# A minibinder against an anti-sigma factor antagonist

The target was an anti-sigma factor antagonist from Actinomycetes.

Target sequence: MISMLDPRHVGPHTVVEVAGEIDVTSAPALRDALLGLLNRGAESLVVDLRAVTVIDSTGAGSLLRVFHRQSLLGGAVHFVADQPAVLNVFHVMQLTGRLHVTPSVSAVEACCPTLSTSMNLGQRRLATS

Starting binder sequence: SLTPARRALFLRILRTPPYFLAELDSVRELDRGHRVMESIVRQFEGDPAEAEAQRLRARIIAAYRARRRAL

The two are predicted to dock like this:
């Protein structure tokens, strides 16, 4: 079971809170809802995953698709997660740095482009697709 | 060699790659995703679940080849 709260607007960001399990049965609907927000002009999307209890590779793939779509549109997507059940999946799948995963919404707001706030690495790993 | 928790996590990730790989829309991303899956499978060398990981690997390879052909 998955739920998605109505989008909120916080400054330039469209914030969507997601709860429940992201798996083969729920990921397509979540992906399509998020893509719809991008198509309606959400230039900065924040997907808050802190109430997600389970994610599998299907779910991670759907979020990666949303991320890539927004990159093609010239916008930004940030993912907020702080629980091991989600962070471990992102880590094992080598997605943590690619999806711009941060522990809180305020970390996104403080930086806007969260890529280099306190950790400017100079040679940040970039997606090549 | 894997803890029971890590074994369960890795097997859960390995069970749905056909859907994960289908979300990847370039050869570069697909090859990267496939390499990630292979690295997870390698963690099962010597593990009691090695045979299951190898069966899942076979399905991953089939899905990878089908997706690569479609791209």
């Amino acid at each position: 079971m998955i739920s998605m709260l109505d989008p909120r607007h916080v400054g330039p960001h469209t914030v969507v809170e997601v709860a429940g399990e992201i798996d083969v049965t729920s990921a397509p609907a979540l992906r399509d809802a998020l893509l719809g927000l991008l198509n309606r002009g959400a230039e900065s999307l924040v997907v808050d995953l802190r109430a997600v209890t389970v994610i599998d590779s299907t779910g991670a793939g759907s979020l990666l698709r949303v991320f890539h779509r927004q990159s093609l549109l010239g916008g930004a997507v940030h993912f907020v997660a702080d629980q091991p059940a989600v962070l471990n999946v992102f880590h094992v799948m080598q997605l943590t740095g690619r999806l711009h995963v941060t522990p809180s919404v305020s970390a996104v707001e403080a930086c806007c482009p969260t890529l280099s706030t306190s950790m400017n690495l100079g040679q940040r790993r970039l997606a090549t697709s | 060699s894997l803890t029971p928790a890590r074994r369960a996590l890795f097997l859960r990730i390995l069970r749905t790659p056909p859907y994960f790989l289908a979300e990847l829309d370039s050869v570069r991303e697909l090859d990267r995703g496939h390499r990630v899956m292979e690295s997870i499978v390698r963690q099962f060398e010597g593990d009691p679940a090695e045979a299951e990981a190898q069966r899942l690997r076979a399905r991953i390879i089939a899905a990878y080849r089908a997706r690569r052909r479609a791209l």

All structures and binding effects described here were predicted by computation, and none was measured in an experiment.

## The charged contacts and nearby aromatic residues

The first mutant introduced E23F and E29R into the starting binder, which served as the template. Binder E23, in helix 1, formed salt bridges with target R31 and R65 and lay against G61 and S62. Binder E29, in helix 2, paired with target R98 and touched H68. There was reason to expect that these substitutions made binding much weaker. The mutant could not be placed reliably on the target, plausibly because the target arginines had lost their acidic partners.

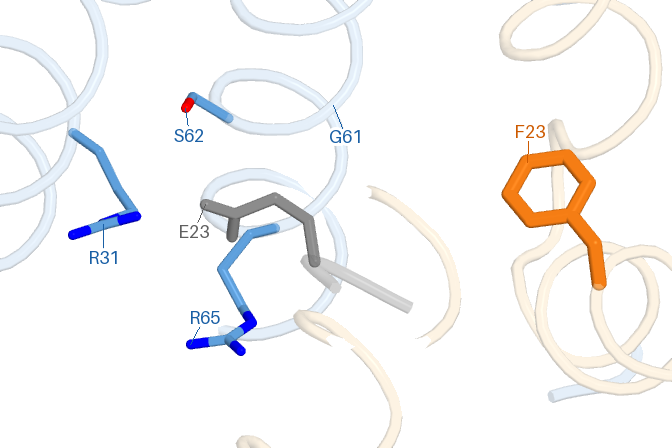
E23F overlaid on the template's pose, with the old side chain in gray, the new one in orange, and target R31, G61, S62 and R65 in blue. Dashes in these pictures mark polar contacts in a single prediction; a bond that most other predictions lack is treated as absent in the text.

F20E was combined with R28A. Binder F20, in helix 1, rested on target S57, G61 and M93, while R28, in helix 2, had no lasting contact. The pair made predicted binding much weaker. Neither new residue engaged the target, and binder Y19 lost its contacts, although others appeared along helix 1. Putting a charge on a largely nonpolar patch was the likely cost, but it was not tested alone.

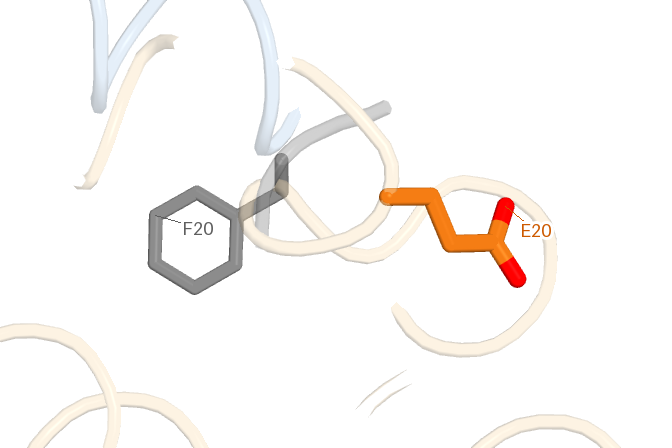
F20E, with the old binder overlaid on the new pose and no target residue near enough to draw.

The single substitution E29F replaced the glutamate beside target R98 and H68 with an aromatic ring. It was expected to weaken the complex greatly. The ring lay against target L64 and H68, and binder D25 and R32 gained hydrogen bonds, but the salt bridge was gone. The added contacts apparently could not replace a negative charge beside R98.

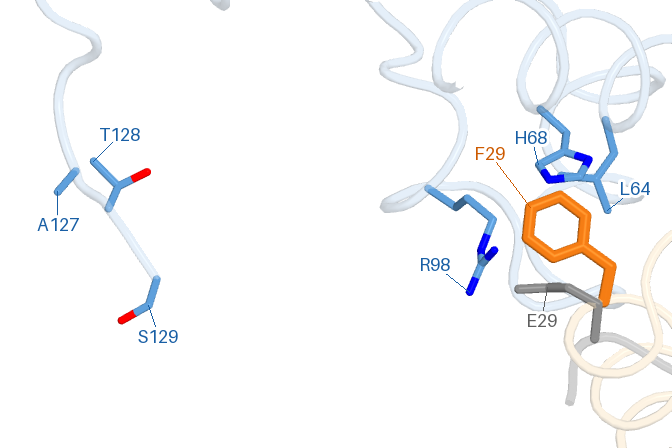
E29F with target L64, H68 and R98 among the surrounding residues.

F10M and F20L changed two phenylalanines of helix 1, the first touching target V92 and the second S57, G61 and M93. This mutant was predicted to bind about as tightly as the template and was not adopted. Binder M10 still reached V92, and L20 kept S57 and M93 but not G61. Other hydrophobic side chains therefore seemed able to stand in for these rings.

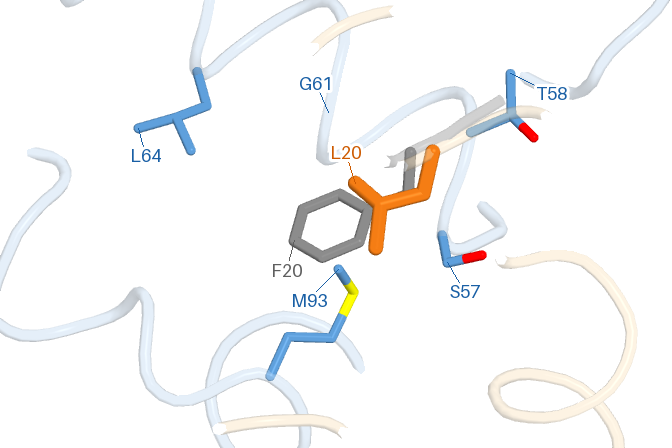
F20L beside target S57, T58, G61, L64 and M93.

E23K reversed the charge of the binder residue that bridged target R31 and R65. Its predicted affinity was lower than the template's. The lysine only grazed R65, and the salt bridges disappeared. A positive side chain was probably repelled by the arginines that had attracted glutamate.

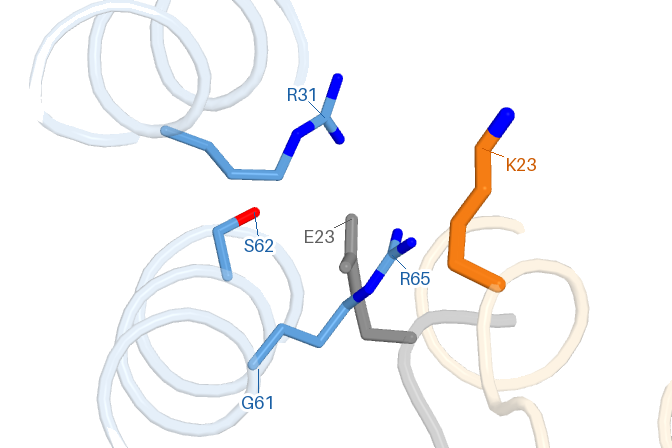
E23K beside target R31, G61, S62 and R65.

Y19L was paired with E29F. Binder Y19, in helix 1, lay against target V24 and T58, while E29 was the partner of target R98. There was reason to expect much weaker binding from this pair. No dependable bound arrangement emerged. E29F had been very costly alone, so it could have accounted for the result without any harm from Y19L.

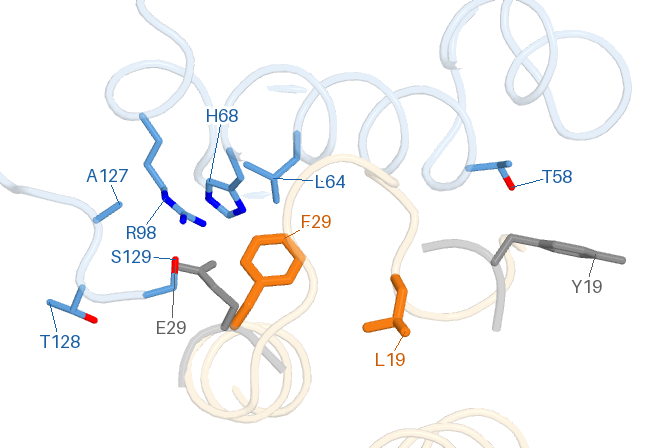
E29F and Y19L overlaid on the template's pose, near target T58, L64, H68 and R98.

## The surface around target S57 and V92

T16Q and I40F enlarged two binder side chains. T16, in helix 1, hydrogen-bonded to target S57, and I40, in helix 2, touched target V92. Together they made modelled binding much weaker. Q16 still bonded to S57, and F40 reached target M93 as well as V92, but binder I13 lost its backbone hydrogen bond to S57 and its contact with V92. Extra bulk at either position may have displaced I13.

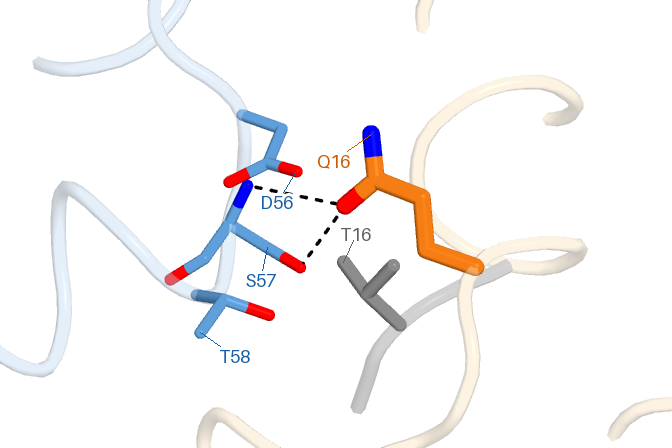
T16Q beside target D56, S57 and T58.

Y19L was then made alone, replacing the tyrosine that rested on target V24 and T58. It was expected to leave the strength of the complex about unchanged, and the template was kept. Leucine touched the same target residues, suggesting that nonpolar contact mattered here more than the ring or its hydroxyl. This also pointed to E29F as the harmful member of the earlier pair.

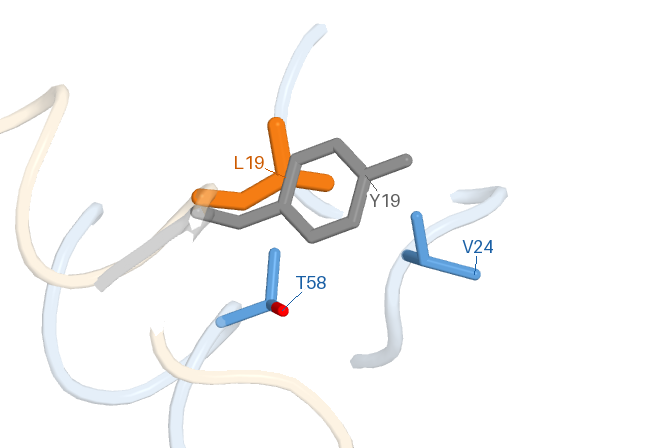
Y19L beside target V24 and T58.

T16I exchanged the threonine that hydrogen-bonded to target S57 for a similarly branched, nonpolar residue. The mutant was predicted to bind far less tightly than the template. Isoleucine lay against target D56 and S57 but made no hydrogen bond. These polar residues probably needed a polar partner to compensate for the water they shed on binding.

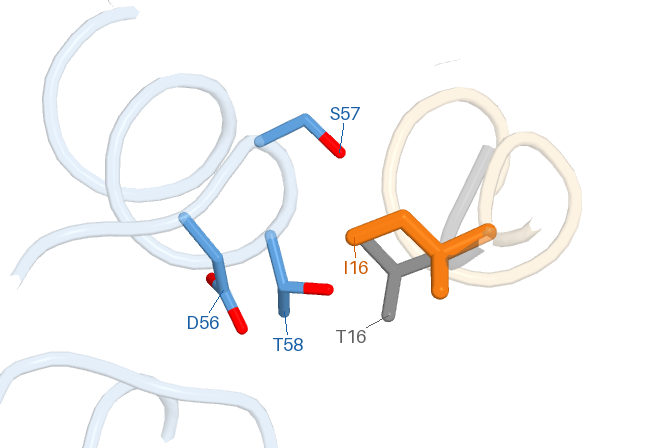
T16I beside target D56, S57 and T58.

L9E came with R32V. Binder L9, in helix 1, brushed target N88, V89 and V92, while R32, in helix 2, lay against target R98 despite their like charges. Computed affinity was far lower than the template's, and the binder's placement was uncertain. Any relief of repulsion was presumably outweighed by a charge near the valines, the loss of arginine's packing, or both.

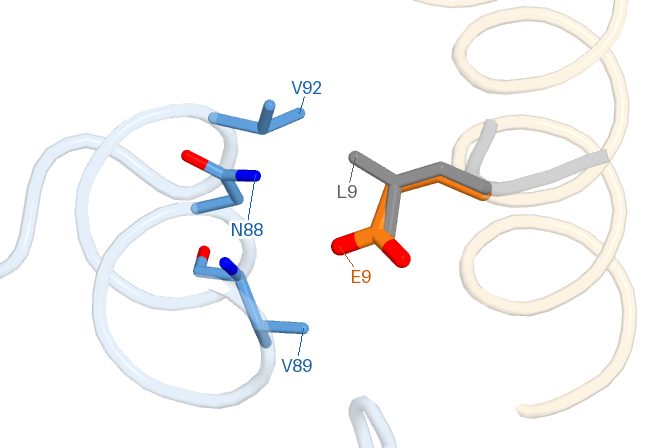
L9E overlaid on the template's pose, near target N88, V89 and V92.

The next mutant carried I13H and R28Q. Binder I13, in helix 1, touched target V92 and M93 and hydrogen-bonded through its backbone to S57, whereas R28 had no stable partner. There was reason to expect that the pair weakened binding greatly. H13 contacted target S57, V89, V92 and M93 but lacked the backbone bond, and Q28 stayed free of the target. A polar ring may have fitted this mostly hydrophobic site poorly.

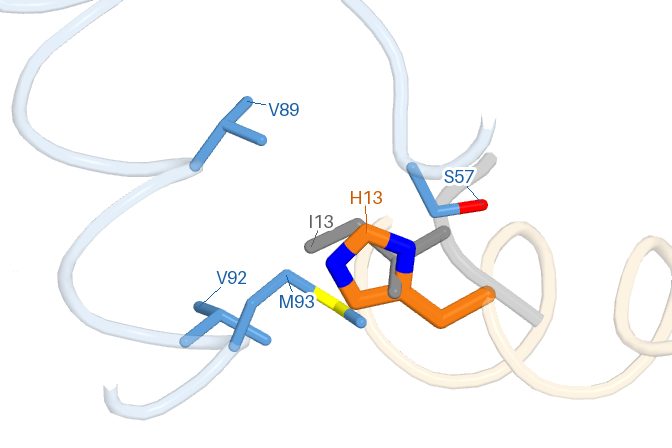
I13H beside target S57, V89, V92 and M93.

L9V shortened the binder leucine that lightly touched target N88, V89 and V92. It made predicted binding weaker. Valine grazed only N88, which suggested that even loose contact with the target valines had been useful and required leucine's reach.

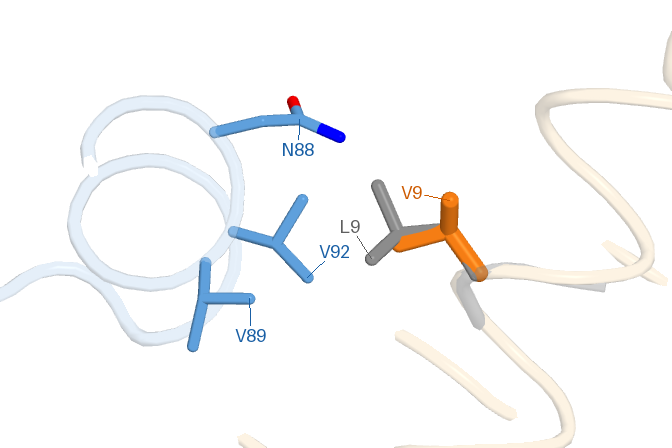
L9V beside target N88, V89 and V92.

## The binder loop and its flanking helices

L24H altered a binder loop residue that touched target L64, and R32F replaced the arginine against target R98. The pair was expected to weaken the complex greatly. H24 kept L64, and F32 met target Q94 and R98. In helix 1, however, binder Y19 lost target V24 and T58, and F20 lost S57. The substitutions may have shifted the binder at the expense of contacts elsewhere.

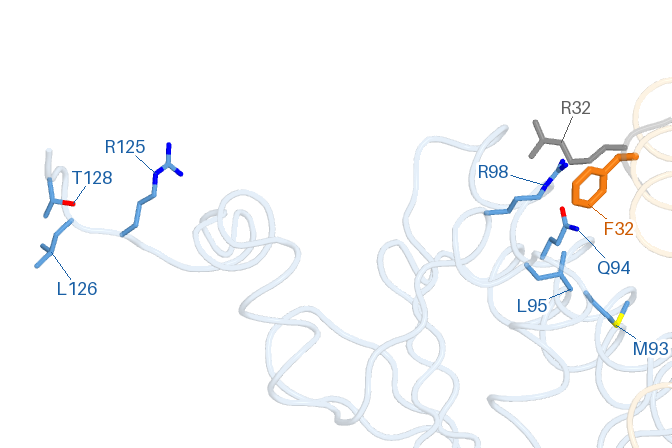
R32F with target M93, Q94, L95 and R98 among the surrounding residues.

F20L was next joined by E23V, changing both the ring on target S57, G61 and M93 and the acid between target R31 and R65. This mutant was predicted to bind far less tightly than the template, and it had no well-defined position on the target. Because F20L had been tolerated alongside F10M, loss of the acid was the likelier cause.

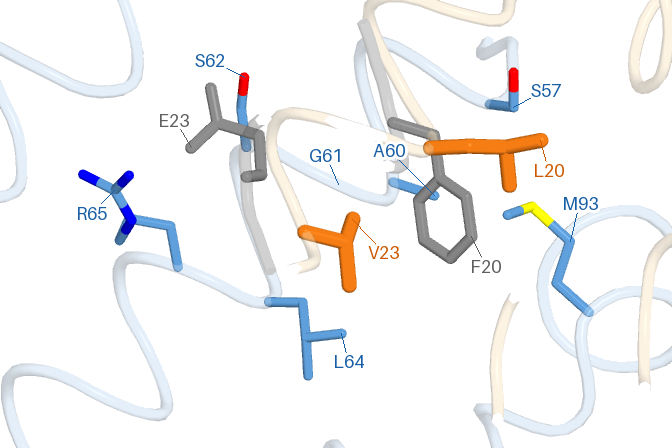
E23V and F20L overlaid on the template's pose, near target S57, G61, S62, R65 and M93.

P17T was combined with R28E. Binder P17, in helix 1, only skimmed target S57, and R28 made no persistent contact. Predicted affinity was higher, and this mutant became the template. T17 hydrogen-bonded through its backbone to S57, while binder T16 gained further hydrogen bonds to S57 and contact with target D56. Removing proline, which lacks an amide hydrogen, plausibly let this stretch of backbone engage the serine. E28 had no steady contact but might have helped through longer-range attraction to the target's arginines, so the credit could not be assigned.

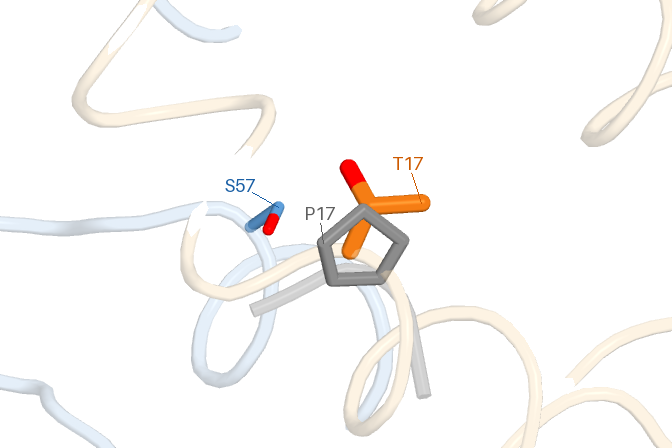
P17T beside target S57.

On the new template, F20D replaced the ring against target S57, G61 and M93, and I40W enlarged the residue on target V92. There was reason to expect much weaker binding. No trustworthy complex was obtained. The result echoed the mutants containing F20E and I40F, so charge at binder position 20, bulk at position 40, or both may have been responsible.

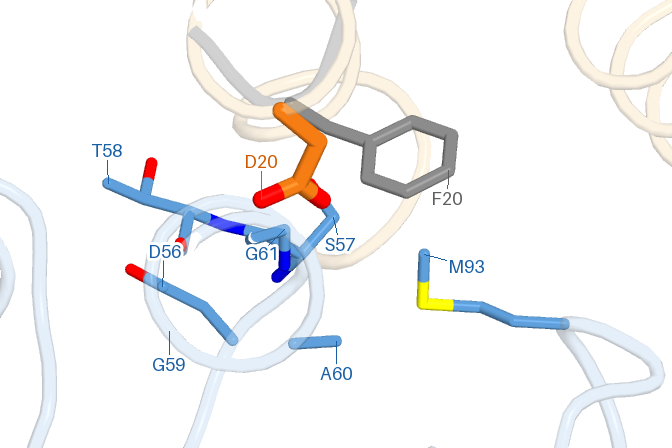
F20D overlaid on the template's pose, near target D56 through G61 and M93.

## Along the binding face of helix 1

L9P and I13L changed neighbours on one face of the helix. Binder L9 brushed target N88, V89 and V92, and I13 touched V92 and M93 while bonding to S57. The pair made computed binding much weaker. P9 had no lasting contact, and L13 kept the backbone bond but traded V92 and M93 for target D56, S57 and V89. Proline may have disturbed the helix, and leucine's different branching may have suited the site less well.

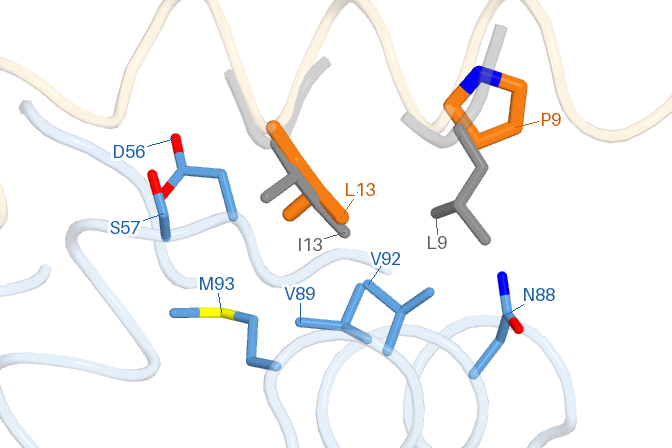
I13L and L9P beside target D56, S57, N88, V89, V92 and M93.

E23D shortened the binder acid that paired with target R31 and R65 and lay against G61 and S62. It was expected to strengthen the complex and was carried into the template. Aspartate gave up glutamate's packing but kept the salt bridges and added a hydrogen bond from its backbone to R65. The shorter side chain probably let the backbone approach the arginine while preserving the negative charge.

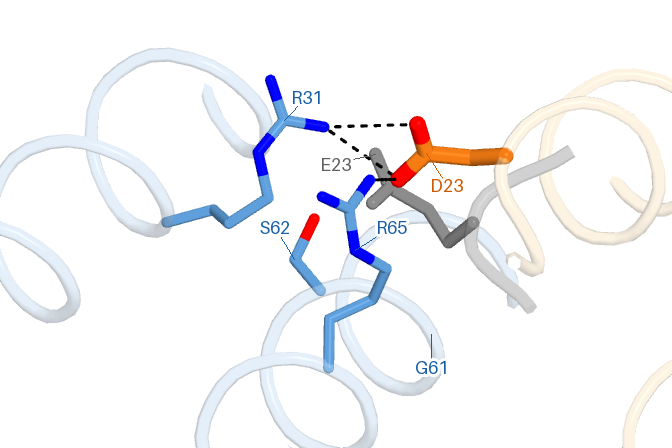
E23D beside target R31, G61, S62 and R65.

T17F was made together with S26T. Binder T17 hydrogen-bonded through its backbone to target S57, and S26, in the loop, had no steady contact. The mutant was predicted to bind more tightly than the template and replaced it. F17 kept the backbone bond and reached target M93, while T26 remained free of the target. Elsewhere, binder F20 gained target L64, D23 gained G61, R12 traded a bond to I55 for contact with D56, and E29 lost H68. Covering the hydrophobic methionine was a plausible source of the gain, although T17F was not tested alone.

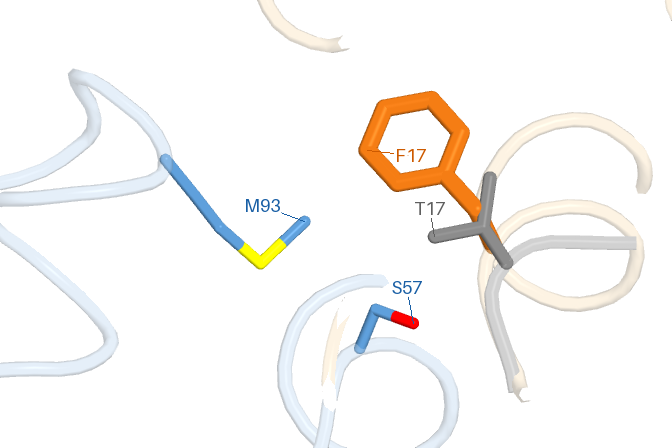
T17F beside target S57 and M93.

## The interface as a whole

This last mutant was the best design, with predicted binding far stronger than that of the starting binder. It differed from the start by P17F, E23D, S26T and R28E.

Final binder sequence: SLTPARRALFLRILRTFPYFLADLDTVEELDRGHRVMESIVRQFEGDPAEAEAQRLRARIIAAYRARRRAL

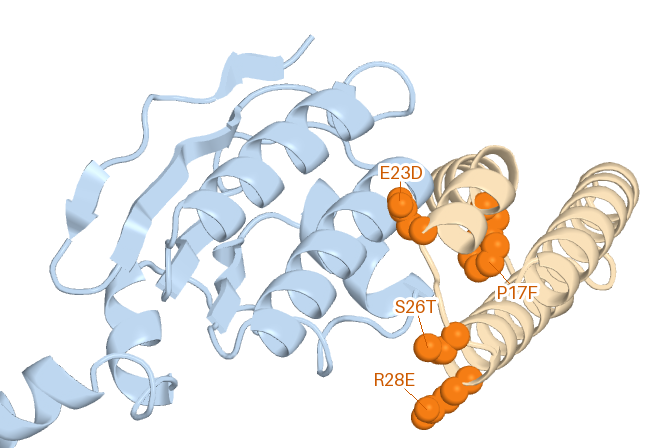
The final complex, with the target in pale blue, the binder in pale orange, and side chains that differ from the start as orange spheres.

The predictions favored acidic binder residues opposite the target's arginines: aspartate over glutamate at position 23, facing R31 and R65, and glutamate at position 29, facing R98. Around target S57 they favored hydrogen bonds, supplied by the hydroxyl of binder T16 and the backbone at positions 13, 16 and 17.

Against target V89, V92 and M93, they favored a hydrophobic face built from binder L9, F10, I13, F17, F20, V36 and I40. Methionine at position 10 with leucine at 20 was tolerated, as was leucine at 19 against target V24 and T58.

Single substitutions argued against a positive charge at binder position 23, a ring in place of the acid at 29, a nonpolar residue at 16 and a shorter side chain at 9. Paired substitutions, less conclusively, argued against an acid at 9 or 20, proline at 9 or 17, a large aromatic residue at 40, and replacing I13, L24 or R32. New packing was not favored when it came at the price of a salt bridge or a hydrogen bond to target S57.